# Shaping a minibinder for AGAP012325-PA

The binder covers a largely helical surface of the mosquito protein AGAP012325-PA, where nonpolar patches are interspersed with charged side chains. It is an 87-residue minibinder that meets this surface with three helices. All structures and binding effects here are computational predictions, and none comes from the laboratory.

Target sequence: MKLLFATVLLAVCAAAQPLTDDQMKKAEGFALGCLEQHKGLNKEHLVLLRDGDFSKVDADTKCFLRCFLQQANFMDAAGKLQNDYVIERLSLNREKSKVEALVKKCSAGVEVEDSCETAFRAVECYHREKASLL

Starting binder: SDPRDEIREIFREMMKIQRRIRALFEELEELLEELEEVEESDMGGEEKEELIEELKEEILEVAEEILALVMQILSSGADVFVEPFAN

Structure prediction before any mutation:
């Protein structure tokens, strides 16, 4: 009981970083704006992304993800990942050493000529590894 | 039109989860304050011990629900849209 209680409480305090409605609305605006730029996407593409079925994500969806990362300034206009900025932003409410390890892992060898593919590889890695920030 | 509605639905569902997490953190804070008050009280040893254990069980239940909701977000591919990535 004592060890479980302390362990669960520490995990909750470290893990749960609830976003505000304003932050969520900002993210929604980025996604809607990117959808407008990628009018070939349909409901099926977005359901696959929602469900985390990254093995079936197609090229159009990868370019949608690039647009989102660029809106959030995690990728610049040339398709280069903004790792220092990502570390700064993710470390505002997280342990910096864990964030640095995550960013280093998920940026290693992912930048390729096609920036849509770069964006996909980064996003897939962050999704897979994000629990390490807990 | 259909893809725009899907984006809005994805974010609506995520916002519901985030609001629930925020409410649970408020409840958790209230329970932790109550636990501290009981621990600092002059209450009798057996009565005090029983109340502390009861509060710890309530705190654990709230914390477990928070973790379950966090895991629900993390298991979703839509977590790519979650702040701080959007900030």
């Amino acid at each position: 009981m004592k060890l479980l209680f302390a362990t669960v409480l520490l995990a909750v305090c470290a893990a749960a970083q609830p976003l505000t409605d304003d932050q969520m609305k900002k993210a929604e605006g980025f996604a809607l704006g990117c959808l407008e730029q990628h009018k070939g996407l349909n409901k099926e593409h977005l359901v696959l992304l929602r469900d985390g079925d990254f093995s079936k994500v197609d090229a159009d969806t990868k370019c949608f993800l690039r647009c989102f990362l660029q809106q959030a300034n995690f990728m610049d206009a040339a398709g280069k990942l903004q790792n220092d900025y990502v570390i700064e932003r993710l470390s505002l409410n997280r342990e910096k050493s864990k964030v640095e390890a995550l960013v280093k892992k998920c940026s290693a060898g992912v930048e390729v000529e096609d920036s849509c593919e770069t964006a996909f590889r980064a996003v897939e890695c962050y999704h897979r590894e994000k629990a390490s920030l807990l | 039109s259909d893809p725009r509605d899907e984006i809005r639905e994805i974010f609506r569902e995520m916002m519901k989860i985030q609001r629930r997490i925020r409410a649970l953190f408020e409840e958790l804070e209230e329970l932790l304050e109550e636990l501290e008050e009981v621990e600092e009280s002059d209450m009798g040893g057996e009565e005090k011990e029983e109340l502390i254990e009861e509060l710890k069980e309530e705190i654990l239940e709230v914390a477990e629900e928070i973790l379950a909701l966090v895991m629900q977000i993390l298991s979703s591919g839509a977590d790519v849209f979650v702040e701080p990535f959007a900030n």

Every swap is made in the binder, and each variant is compared with the current lead, initially the starting design.

## F11W and N87S

Were the binder to carry F11W and N87S, how would it fare? Likely worse than the starting design, so both are dropped. In helix 1, W11 keeps the phenylalanine's target partners, M24, A27, E28 and A31, and adds a hydrogen bond to the M24 backbone. At the tail, N87 only grazes target R89, whereas S87 hydrogen-bonds to R89 and Q23. These added bonds do not explain the setback, and neither swap can be blamed alone.

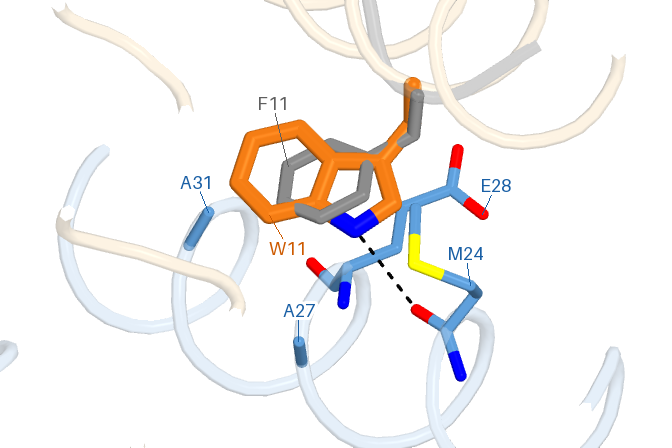
F11W beside M24, A27, E28 and A31, with the old side chain gray, the new one orange and target residues blue. These views use one predicted model apiece and draw its polar contacts as dashes; the discussion ignores those that don't recur across predictions.

## L60Y

Is complex formation favoured or disfavoured by L60Y? Neither, by prediction, and leucine stays. Both side chains rest against target V8 from helix 2, and the tyrosine hydroxyl finds no partner.

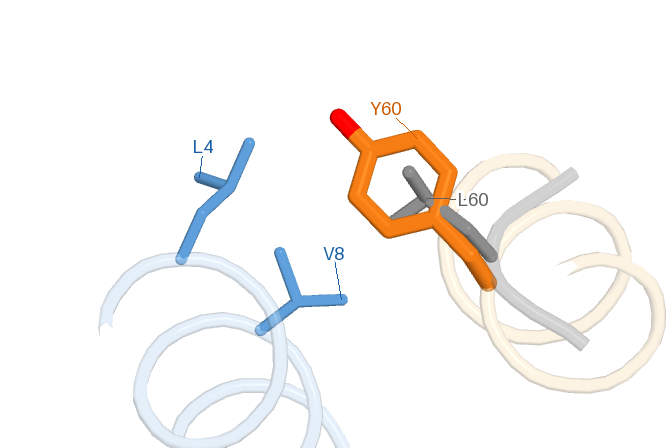
L60Y near target L4 and V8.

## A86R

What's the verdict on A86R? Favourable: predicted binding improves, and this variant becomes the current lead. Alanine in the tail has no lasting target contact. Arginine lies against target L19 and hydrogen-bonds to the Q17 backbone. Its reach and polar tip seem to outweigh the nearby positive charge of target R94.

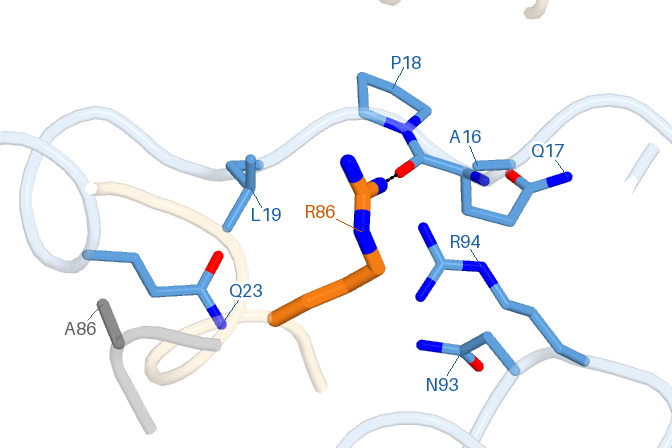
A86R near target Q17, L19 and R94, with the old binder laid onto the new pose.

## I7F

With I7F, how would the binder fare? Likely on par with the current lead, which stands. In helix 1, isoleucine touches target A31, L32, L46 and F64. Phenylalanine keeps the first three but trades F64 for E28, so the ring appears to shift the packing without improving it.

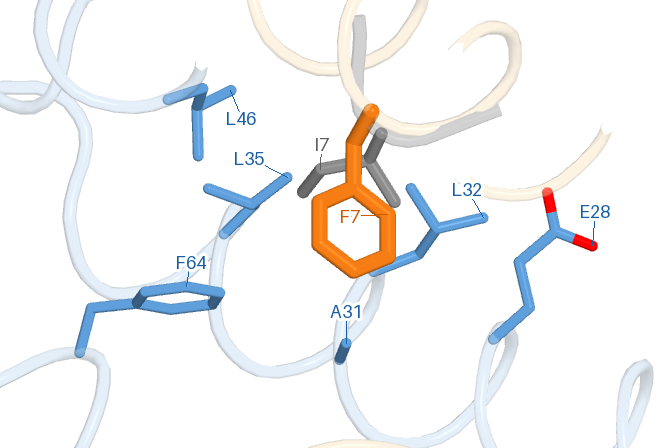
I7F among target E28, A31, L32, L35, L46 and F64.

## P3N and I7L

Do P3N and I7L favour complex formation? They are predicted to, and both join the current lead. Near the start of helix 1, N3 keeps proline's contact with target L35 and adds hydrogen bonds to the L41 and K43 backbones, which proline cannot donate. L7 exchanges target L46 for L35 while retaining A31, L32 and F64. Either swap, or both, could account for the gain.

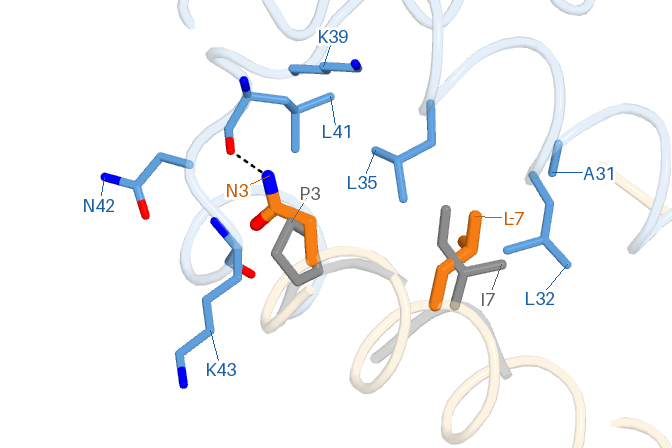
P3N and I7L near target A31, L32, L35, L41 and K43.

## K56E

How does K56E come out? Neutral: predicted binding is unchanged, and lysine stays. Either residue leans on target F5 from helix 2, suggesting that this contact uses the side chain's carbon stem, whatever its charge.

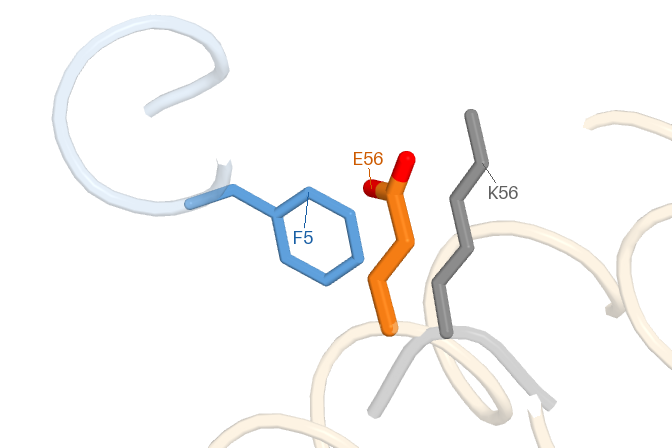
K56E beside target F5.

## G77Q

Were the binder to carry G77Q, how would it do? Likely far worse than the current lead, so glycine remains. At the start of helix 3, G77 forms backbone-to-backbone hydrogen bonds with target L49 and R50. Glutamine adds contacts with F54 and H127 but loses the L49 bond, and binder S76 loses its bond to H127. A side chain here probably crowds a close backbone approach.

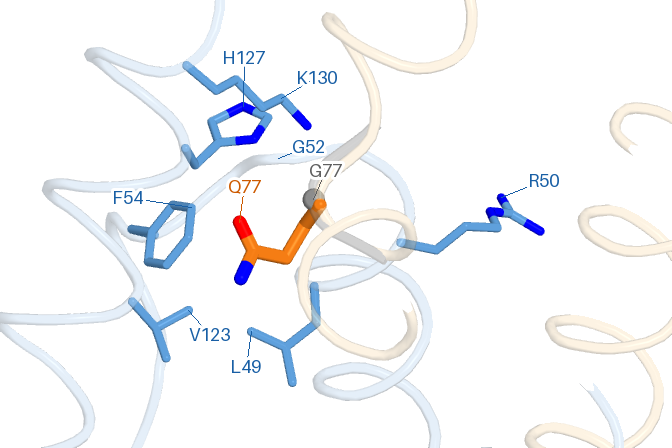
G77Q among target L49, R50, F54 and H127.

## R22K

Is complex formation helped or hindered by R22K? Neither, in the prediction, and arginine is retained. From helix 1, arginine touches target P18, hydrogen-bonds to the L19 backbone and forms a salt bridge with D21. Lysine keeps only the P18 contact, so those polar links appear dispensable.

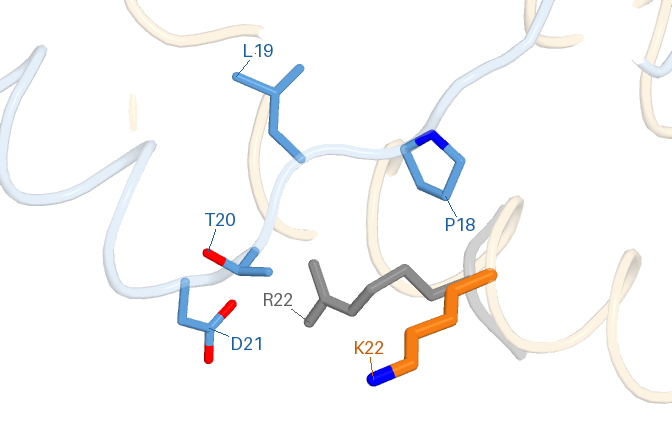
R22K near target P18, L19 and D21.

## V82L

What's the verdict on V82L? Favourable, with stronger predicted binding, so L82 enters the current lead. Both residues contact target L19 and M24 from helix 3. With no new partner to explain the gain, the longer leucine may simply fill this nonpolar space better.

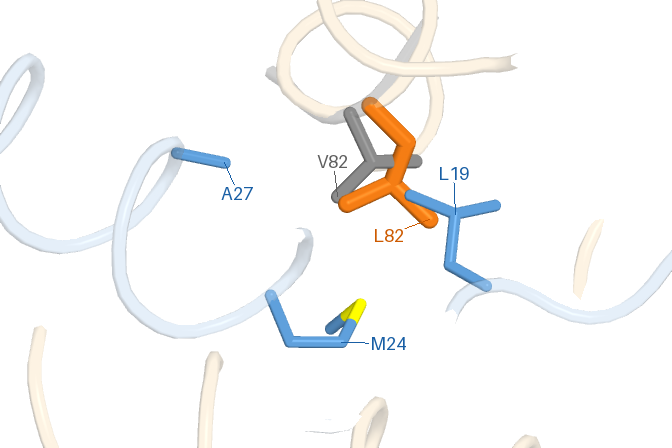
V82L beside target L19, M24 and A27.

## K56E with L82 in place

How would the updated binder fare with K56E? Likely on par with the current lead, so lysine stays again. Glutamate preserves the target F5 contact and now forms a salt bridge with target K2, apparently to little effect.

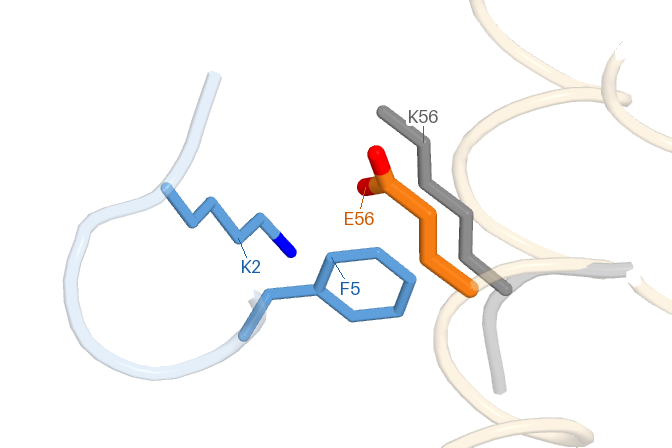
K56E near target K2 and F5.

## I10F

Is complex formation favoured or disfavoured by I10F? Disfavoured, the prediction says, and the swap is dropped. Isoleucine in helix 1 sits against target L46 and R50, but phenylalanine touches only R50. Binder N3 also loses a hydrogen bond to the target K39 backbone. The rigid ring may fit poorly where a branched chain nestles.

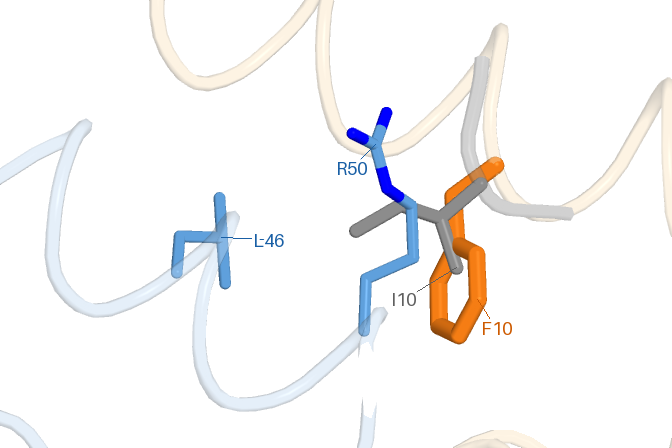
I10F beside target L46 and R50.

## L67E

Where does L67E leave the binder? Predicted binding is about the same, and leucine is kept. L67 in helix 2 touches target V12, while glutamate has no stable partner. This nonpolar contact seems to contribute little by itself.

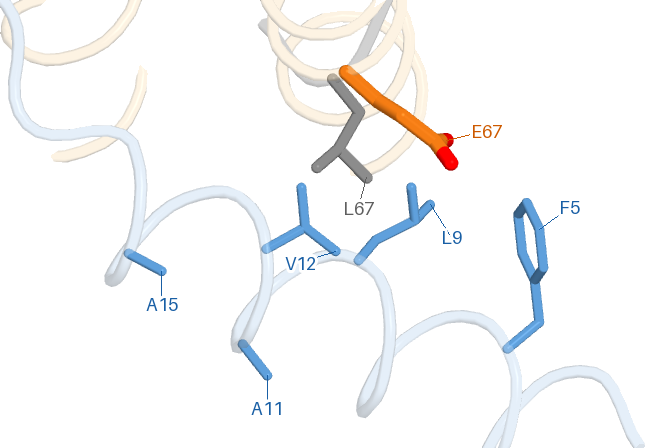
L67E near target L9, V12 and A15.

## R86W

Were the binder to carry R86W, how would it fare? Likely worse than the current lead, so arginine stays. Tryptophan keeps the target L19 contact, spreads onto A16, Q17 and P18, and removes the like charge near R94. Elsewhere, however, binder N3, L7 and S76 lose their respective links to target K39, F64 and K130. The bulky ring may shift how the whole binder sits.

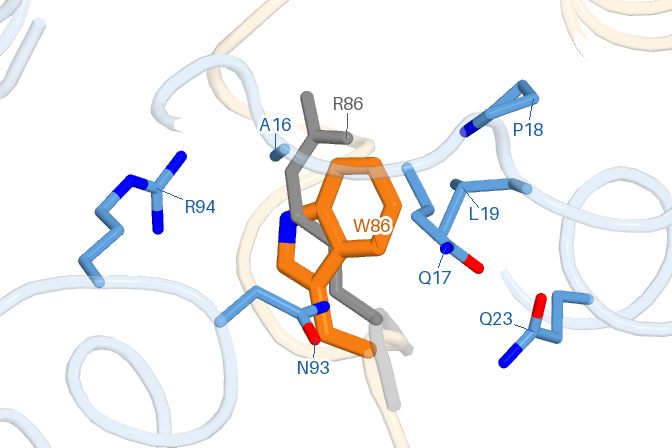
R86W near target A16, Q17, P18, L19 and R94.

## K56R and E83Q

Do K56R and E83Q favour or disfavour the complex? Neither, as modelled, and they are not adopted. R56 still touches target F5 but places a positive charge near target K2. In helix 3, Q83 replaces glutamate's salt bridge to target R94 with a hydrogen bond and keeps the bond to Y126. Hydrogen bonding may suffice there, though the two swaps could offset each other.

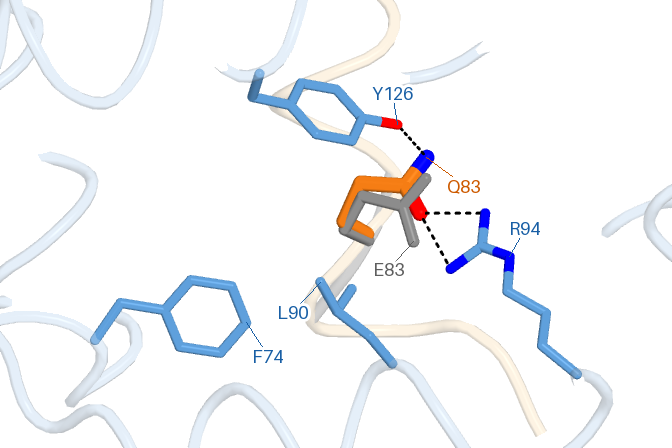
E83Q among target F74, L90, R94 and Y126.

## V80F and F81L

What's the verdict on V80F with F81L? Neutral, with predicted binding unchanged, so the current lead stands. In helix 3, F80 adds target F74 and V86 to valine's partners, V123 and Y126. L81 holds target L65 and F68 but gives up L49 and F64. Gains at one position may balance losses at the next.

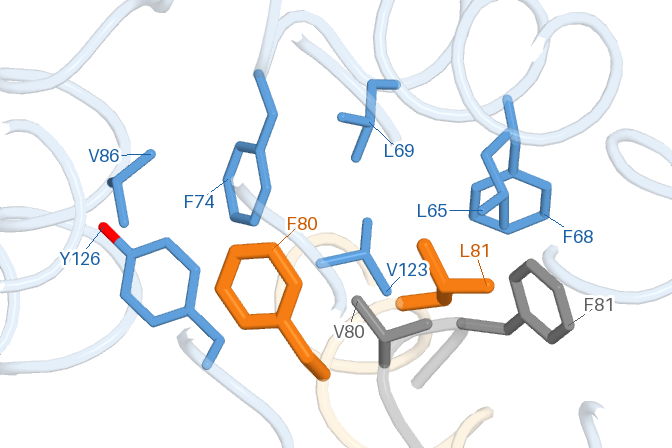
V80F and F81L among target L65, F68, F74, V86, V123 and Y126.

## F25Y

With F25Y, how would the binder fare? Likely level with the current lead, so phenylalanine stays. Both rings contact target V12 and P18 from helix 1. Tyrosine adds a hydrogen bond to the V12 backbone, which may merely repay the cost of taking its hydroxyl out of water.

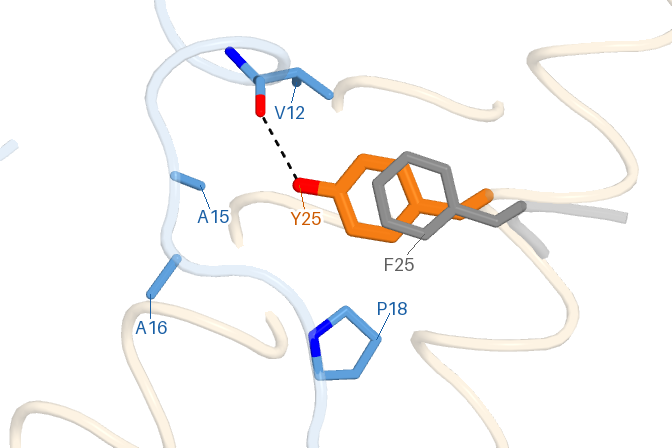
F25Y near target V12 and P18.

## The resulting design

The best design carries P3N, I7L, V82L and A86R. It is predicted to bind far better than the starting design, and its interface is modelled with confidence.

Final binder: SDNRDELREIFREMMKIQRRIRALFEELEELLEELEEVEESDMGGEEKEELIEELKEEILEVAEEILALVMQILSSGADVFLEPFRN

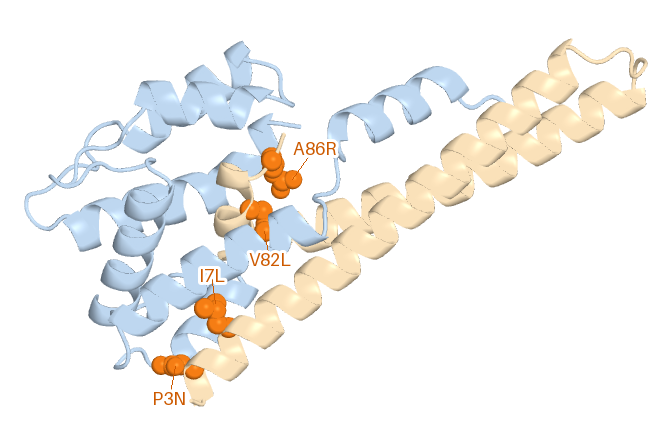
The final complex, with the target pale blue, the binder pale orange and the changed side chains as orange spheres.

## What this target wants

The predictions favour a close backbone fit flanked by well-sized nonpolar side chains. The clearest preference is for binder G77, against the backbone of target L49 and R50. Nearby, binder F81 covers target L49, F64, L65 and F68, and leucine outperforms valine at binder position 82, against target L19 and M24.

Along helix 1, the predictions favour branched I10 against target L46 and R50. They also favour the pairing of N3, which hydrogen-bonds to the backbone around target L41, with L7, which lies in the nonpolar patch around target L32. In the tail, long, flexible arginine at position 86 beats both alanine and tryptophan.

Binder positions 22, 25, 56, 60 and 67 appear tolerant of the swaps tried. The changes to avoid, by prediction, are glutamine at 77 above all, then phenylalanine at 10, tryptophan at 86, and F11W together with N87S. On this surface, an extra hydrogen bond or a larger contact area does not reliably strengthen predicted binding.